# Varying a nanobody against a DUF4258 protein

The target was a DUF4258 domain-containing protein from Cyanophyceae.

Target sequence: MRVETQFLTPTEIGRELEKLTSKKMSGMQVNRILQEIKLQRKVANVWEPTILGRGLSIILPYTGKNNYSGFQVKWSTDVIGLIKYHIESDA

Starting nanobody, numbered sequentially along its chain: EVQLVESGGGLVQPGRSLTLSCAASGFTIKNNIVGWYRQAPGKQRELVAAIYYEVAFYADSVKGRFTISRDNAKNSIYLQMNSLRPEDTALYYCAGVDRNSDKDLYWGQGTQVTVSS

A model of the two together, with the target as the first chain:
Amino acid sequence: MRVETQFLTPTEIGRELEKLTSKKMSGMQVNRILQEIKLQRKVANVWEPTILGRGLSIILPYTGKNNYSGFQVKWSTDVIGLIKYHIESDA
Amino acid sequence: EVQLVESGGGLVQPGRSLTLSCAASGFTIKNNIVGWYRQAPGKQRELVAAIYYEVAFYADSVKGRFTISRDNAKNSIYLQMNSLRPEDTALYYCAGVDRNSDKDLYWGQGTQVTVSS
């Protein structure tokens, strides 16, 4: 029944940022900015939220019917404004 | 040395308001994410609100009731808590990132907020 907080992949965040800024923004660039502001870190070639980042993200298991699969980190849409401001103010 | 010192906690009745303050030293809050966490007895510490430059974020449970703000000249952040409920009772921690440090997050000692009749 929750309809409030939406969570997006870095690629989807990049698309939302492109709409707002008219500049192309890849998922790779989004991940780099999330790292620069310390919402995530790269551990053994995998992106992992920091303690602060876990307050703005969720980890969703991908679950097929009888299958177990991996997980995916998604970010609150609240980070879109944070990333936009970072680009414009701090780079 | 990084220090975060909270103040402003207390005992208040439901429906009332309270303002928490946090003074930071040893790093500049201007270009770092800083915010508030809380921990109720027997529960995990949870993010309440955070701010980066002019952009604020809130836990769903406090949206519309709590407001985070900052004063860069005083190197301080604040949490205005309105319409307080008994479930807001917790130890409130100021927390901050220092982008020049390897440490994940710095914590204050906490200030107790108790909302009770």
């Amino acid at each position: 029944m929750r309809v409030e907080t939406q969570f997006l992949t870095p690629t989807e965040i990049g698309r939302e940022l492109e709409k707002l800024t008219s500049k192309k923004m890849s998922g790779m660039q989004v991940n780099r900015i999330l790292q620069e502001i310390k919402l995530q870190r790269k551990v053994a070639n995998v992106w992992e939220p920091t303690i602060l980042g876990r307050g703005l993200s969720i980890i969703l298991p991908y679950t097929g019917k009888n299958n177990y699969s991996g997980f995916q980190v998604k970010w609150s849409t609240d980070v879109i404004g944070l990333i936009k401001y970072h680009i414009e103010s701090d780079a | 040395e990084v220090q975060l010192v909270e103040s402003g906690g207390g005992l208040v009745q439901p429906g009332r308001s309270l303002t928490l303050s946090c003074a930071a030293s040893g790093f500049t809050i201007k270009n770092n994410i800083v915010g508030w966490y809380r921990q109720a007895p027997g529960k995990q510490r949870e993010l309440v609100a955070a701010i980066y430059y002019e952009v604020a974020f809130y836990a769903d449970s406090v949206k519309g009731r709590f407001t985070i703000s900052r004063d860069n000249a005083k190197n301080s952040i604040y949490l205005q808590m309105n319409s307080l409920r008994p479930e807001d009772t917790a130890l409130y921690y100021c927390a901050g990132v220092d982008r020049n440090s390897d440490k994940d997050l710095y914590w204050g000692q906490g200030t107790q907020v108790t909302v009770s009749s």

All structures and effects on binding described here were predicted by computation, and none was tested at the bench.

## 1. E54R

This mutant ranked lower than the starting design, which remained the template. Glu54, in the binder's CDR2 loop, had rested against target Tyr85, but with arginine there the complex could not be modeled reliably. The reversed charge or longer side chain may have been responsible.

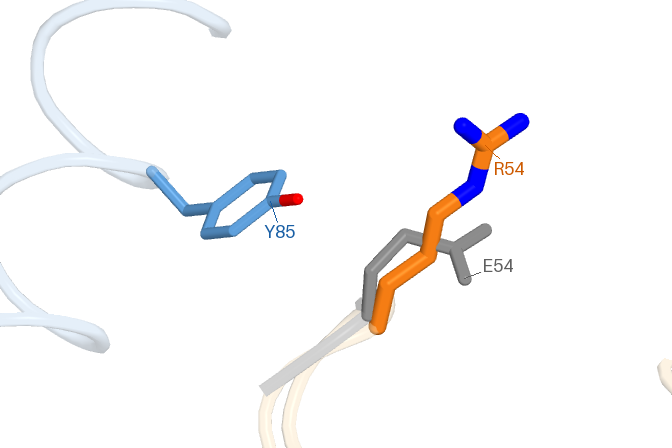
E54R beside target Tyr85, with the old side chain in gray, the new one in orange and the target in blue. Here and below, any dashes link polar atoms that lie close in one sampled model; the text counts only contacts that most of the models share.

## 2. R99I and K103E

Together, R99I and K103E ranked far lower and gave no dependable binding arrangement. In CDR3, Arg99 had formed a salt bridge with target Asp90 and a hydrogen bond to the backbone of target Glu36, neither possible for an isoleucine side chain. Lys103 had only brushed target Lys38, making R99I the likelier cause, though the effects were not separated.

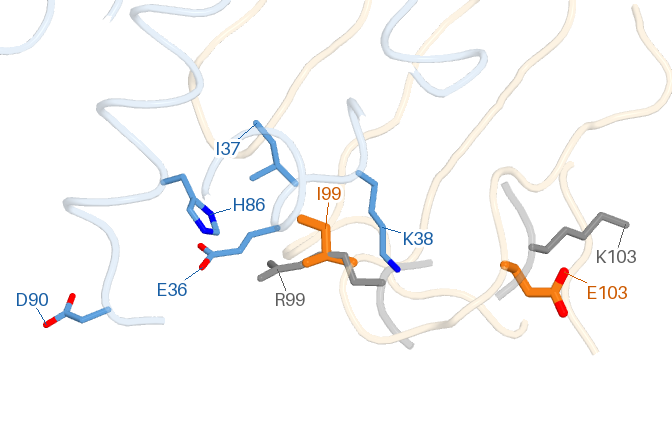
R99I and K103E with target Glu36, Ile37, Lys38, His86 and Asp90.

## 3. Y53F and D102N

The Y53F and D102N mutant also ranked far lower. Binder Tyr53 had lain against target Tyr85 and hydrogen-bonded to target Asp90, and phenylalanine lacks its hydroxyl. D102N removed a negative charge near target Lys38. With no reliable model of the complex, neither mutation could be blamed alone.

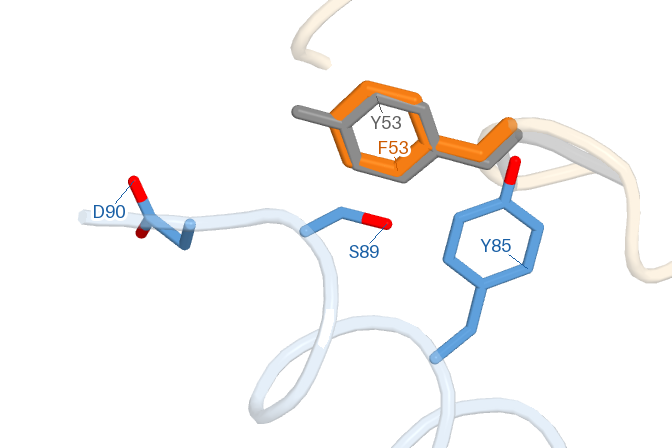
Y53F near target Tyr85, Ser89 and Asp90.

## 4. Y52E, R99V and D104P

Combining Y52E, R99V and D104P sent the design far lower in rank and left its placement uncertain. The binder gave up the Tyr52 ring, which had met target Ile37, Leu82 and His86, and the salt bridges from Arg99 to target Asp90 and from Asp104 to target Arg41. Any of these losses could have contributed.

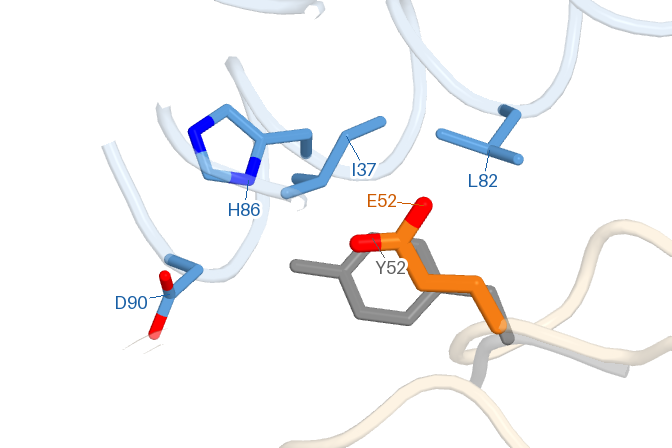
Y52E laid onto the earlier design's pose, among target Ile37, Leu82, His86 and Asp90.

## 5. Y52F

Y52F alone ranked far lower. Tyr52, in CDR2, had combined hydrophobic contact with a hydrogen bond to target His86. Phenylalanine kept the ring, yet no convincing complex emerged, suggesting that the hydroxyl helped position this template on the target.

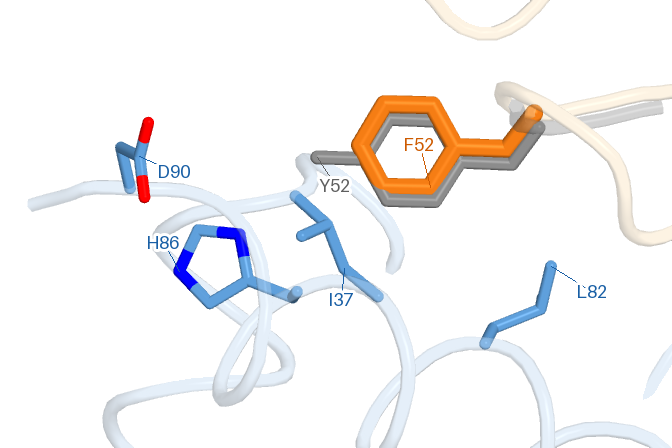
Y52F with target Ile37, Leu82, His86 and Asp90.

## 6. Y53I, S101R and L105D

The mutant carrying Y53I, S101R and L105D ranked higher and became the template. In CDR3, Leu105 had simply leaned on target Ile51. Aspartate kept that contact, hydrogen-bonded to the same residue's backbone, touched target Thr50 and formed salt bridges with target Arg41 and Arg54. The binder's framework Tyr37 also gained hydrogen bonds to the target backbone at Ile51 and Gly55.

There were costs. Ile53 still met target Tyr85, but neither it nor binder Arg99 bonded to target Asp90, and Arg101 lost the backbone hydrogen bond that serine had made to target Lys38. Pairing an acid with the target's arginines plausibly outweighed these losses, although L105D was never tested alone.

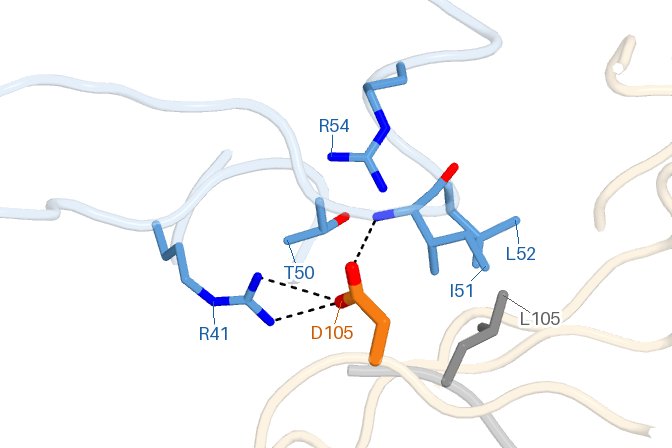
L105D among target Arg41, Thr50, Ile51, Leu52 and Arg54.

## 7. G96Y

G96Y ranked lower than the new template. Like glycine, tyrosine at this CDR3 position only grazed target Ile51 and Leu52, while binder Val97 gained contact with target Leu52. These contacts did not explain the drop, though a bulky ring may have strained the loop.

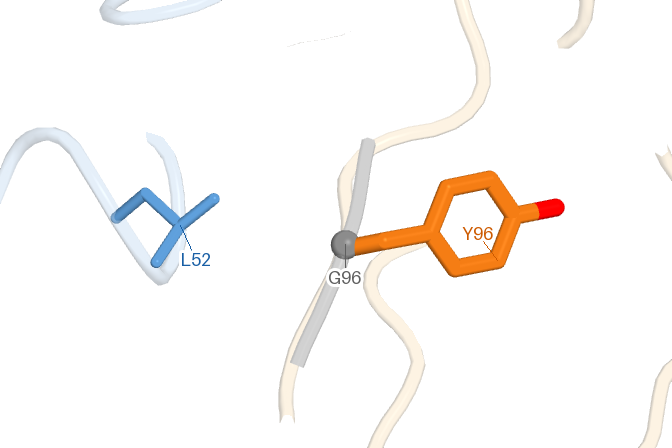
G96Y beside target Leu52.

## 8. V34L and I53Y

With V34L and I53Y, the design ranked higher, and both were carried forward. The restored Tyr53 kept isoleucine's contact with target Tyr85 and also reached target Ala91. In CDR1, Leu34 made only glancing contact with target Leu52, as valine had. The gain could have come from the broader aromatic surface or from leucine's fit within the nanobody.

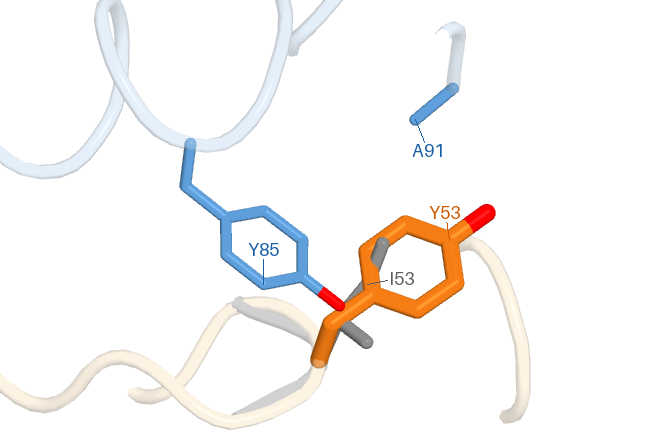
I53Y with target Tyr85 and Ala91.

## 9. K103D

K103D left the rank essentially unchanged and was not kept. Binder Lys103 had scarcely reached target Arg41, and aspartate made no lasting contact with the target. The position was probably too peripheral for a charge reversal to matter.

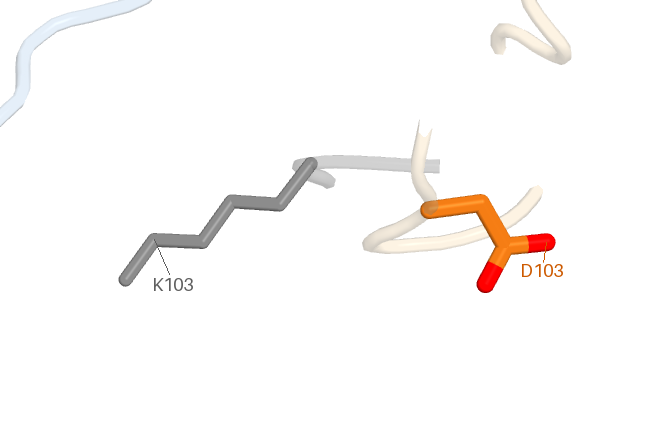
K103D, with the old binder laid onto the new pose and no target residue close enough to draw.

## 10. I33N

The single mutation I33N ranked far lower. Ile33, in CDR1, had nestled against target Lys38, Leu39 and Leu52. Asparagine exchanged that packing for a hydrogen bond to the backbone of target Ile37. Elsewhere, binder Tyr52 lost its packing with target Tyr85 and His86, and Asp105 lost its salt bridge to target Arg54. A polar bond was apparently a poor substitute for filling this hydrophobic patch.

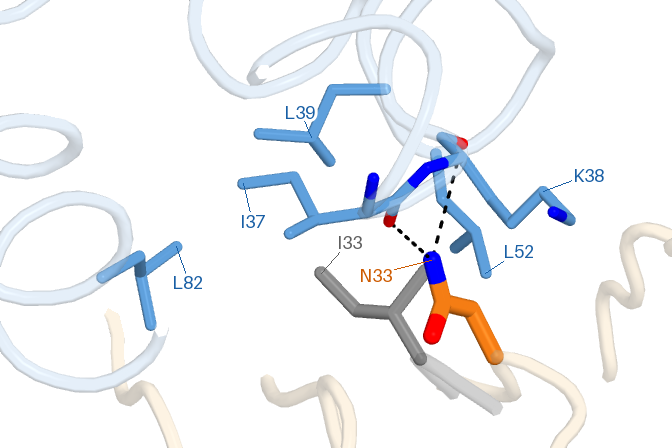
I33N among target Ile37, Lys38, Leu39, Leu52 and Leu82.

## 11. G96A

G96A ranked about level with the template, which stayed in place. Alanine, like glycine, sat at the fringe of target Ile51 and Leu52, so a methyl group seemed tolerable where tyrosine had not been. Binder Asp105 lost its salt bridge to target Arg54 without evident cost, suggesting that this particular bridge was dispensable.

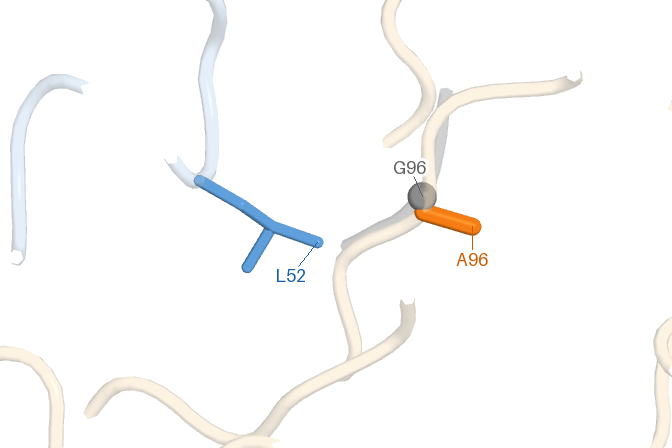
G96A next to target Leu52.

## 12. G96P and D104G

Pairing G96P with D104G ranked far lower and produced no trustworthy complex. Gly96 had hardly touched target Ile51 and Leu52, and Asp104 now had little contact with target Arg41, so lost contacts explained little. Proline restricts a backbone and glycine loosens it, and either could have reshaped CDR3.

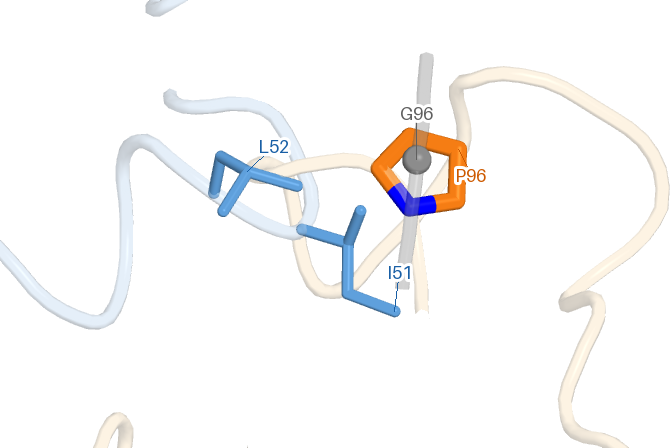
G96P laid onto the earlier design's pose, near target Ile51 and Leu52.

## 13. G96A and K103D

G96A and K103D together ranked about the same as the template, as each had separately, and were set aside. Binder Asp103 now lay against target Arg41, while Asp105 lost contact with target Thr50 and Ala96 stayed peripheral. The contacts shifted without a net predicted benefit.

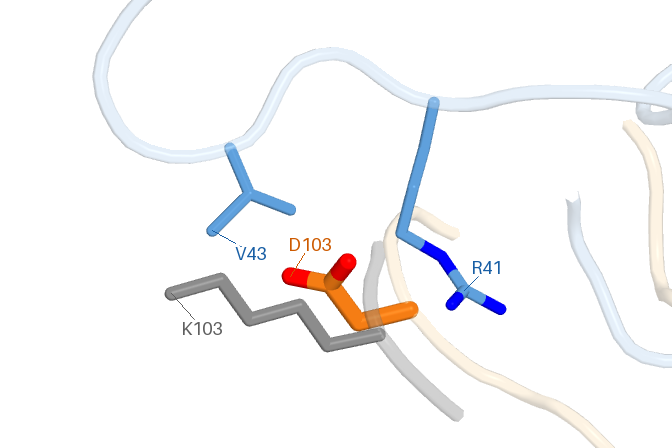
K103D with target Arg41 and Val43.

## 14. F57V

F57V ranked higher and gave the next template. In CDR2, Phe57 had touched target Leu56 and Asp78. Valine retained both and added target Leu82. Its compact, branched side chain probably fitted more closely against these helical residues than the larger ring could.

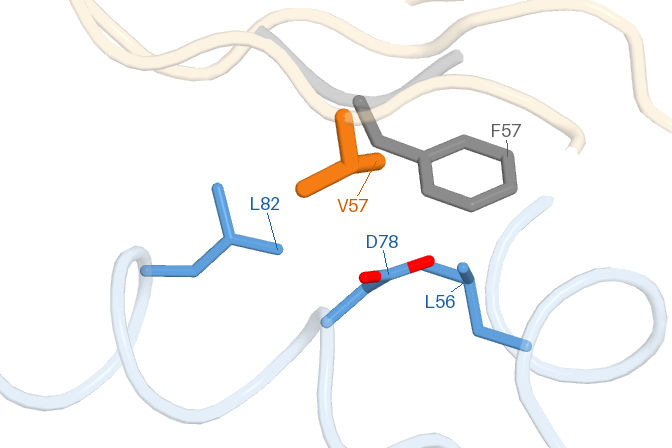
F57V against target Leu56, Asp78 and Leu82.

## 15. I33D and R99H

The I33D and R99H mutant ranked far lower. His99 preserved arginine's contact with target Lys38, but Asp33 lost target Leu39 and only skimmed target Lys38 and Leu52. Binder Asp105 also slipped away from target Thr50. Given the result for I33N, placing a charge on the hydrophobic patch was the likelier problem.

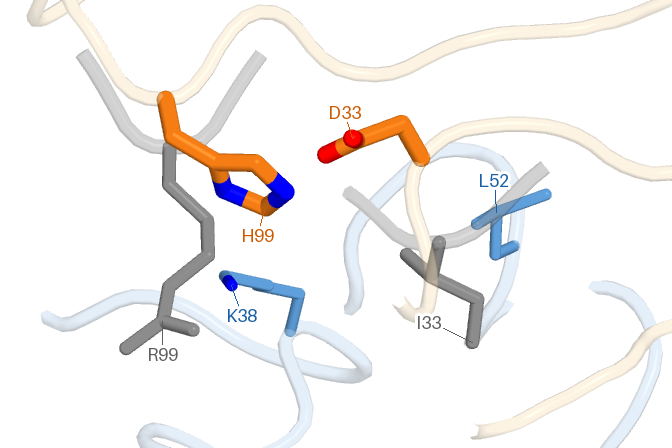
I33D and R99H near target Lys38 and Leu52, with the old binder laid onto the new pose.

## 16. I33D and V97I

I33D with V97I likewise ranked far lower. Asp33 again made only faint contact, and Ile97 kept valine's contact with target Thr50 but lost target Lys38. Binder Tyr52 parted from target Tyr85, and Asp105 lost its packing with target Thr50 and its bridge to target Arg54. The shared I33D again pointed to a need for a nonpolar side chain, although V97I may have contributed.

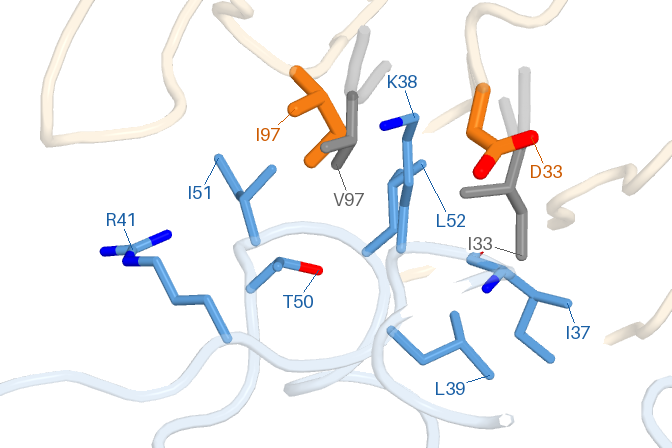
V97I and I33D with target residues including Lys38, Leu39, Thr50 and Leu52.

## 17. Y52Q, Y53G and R99H

Introducing Y52Q, Y53G and R99H gave a lower rank. Gln52 lacked tyrosine's hydrogen bond to target His86 and merely brushed target Ile37, Leu82 and Tyr85, while Gly53 had almost no contact. His99 stayed against target Lys38 and added a backbone hydrogen bond, which apparently did not make up for the missing aromatic side chains.

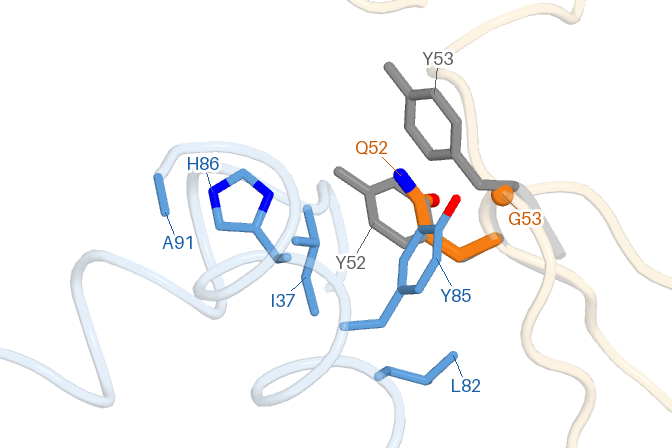
Y52Q and Y53G with target Ile37, Leu82, Tyr85, His86 and Ala91.

## 18. A95W, R99Y and D104Y

A95W, R99Y and D104Y together ranked far lower, and the binder could not be placed with confidence. Ala95 had fitted against target Ile51, Arg99 against target Lys38, and Asp104 had sat near target Arg41. Three large rings may have crowded or distorted CDR3, but their individual effects were unknown.

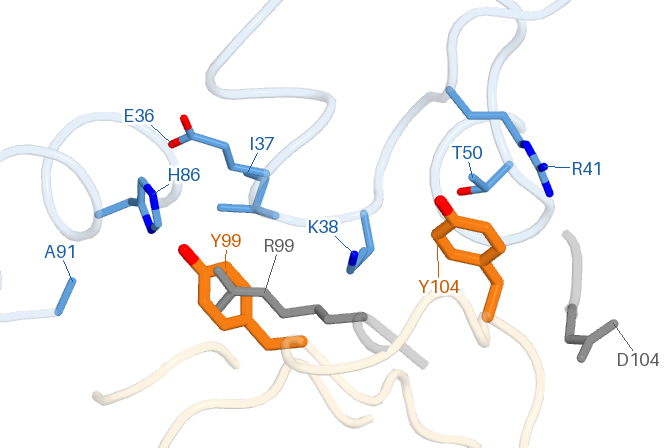
R99Y and D104Y with target residues including Glu36, Lys38, Arg41 and Thr50.

## 19. Y53F

On its own, Y53F ranked about even with the template and was not adopted. Phenylalanine kept the contact with target Tyr85 and lost that with target Ala91. The hydroxyl thus seemed unnecessary here. This did not settle the cause in mutant 3, whose template still had Tyr53 bonded to target Asp90.

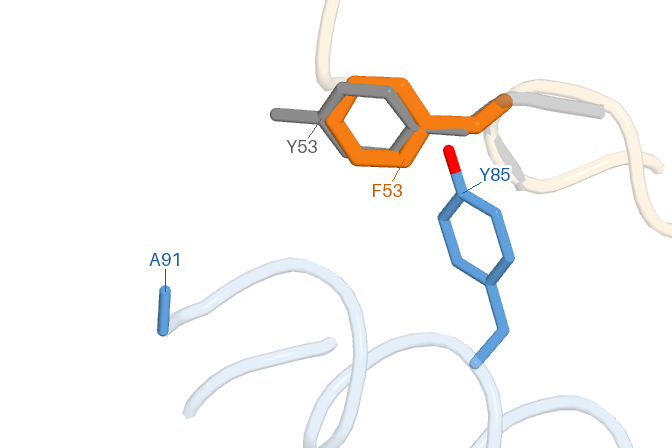
Y53F beside target Tyr85 and Ala91.

## The resulting design and what the target favors

Mutant 14 was the best overall. It carried V34L, F57V, S101R and L105D, ranked far higher than the start and had a confidently predicted interface.

Final sequence: EVQLVESGGGLVQPGRSLTLSCAASGFTIKNNILGWYRQAPGKQRELVAAIYYEVAVYADSVKGRFTISRDNAKNSIYLQMNSLRPEDTALYYCAGVDRNRDKDDYWGQGTQVTVSS

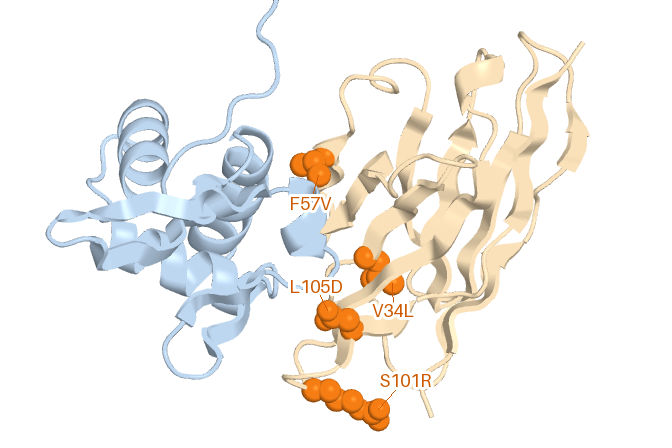
The final complex, with the target in pale blue, the binder in pale orange and side chains that differ from the start as orange spheres.

The predictions favored a hydrophobic side chain at binder position 33, where isoleucine covered target Lys38, Leu39 and Leu52. In CDR2, they favored Tyr52 for its ring and its hydrogen bond to target His86, an aromatic residue at 53 against target Tyr85, and a compact valine at 57 against target Leu56 and Leu82. Glutamate was preferred to arginine at 54.

The higher-ranked designs also placed Asp105 by target Arg41 and Arg54, with framework Tyr37 bonding to the target backbone, although that evidence came from a combined mutant. Binder position 103 tolerated either charge, and position 96 accepted glycine or alanine.

The models argued against polar or acidic residues at binder position 33, removing the Tyr52 hydroxyl, and adding a bulky ring at 96. With less certainty, because the mutations came in groups, they also disfavored prolines or several large aromatic residues in CDR3.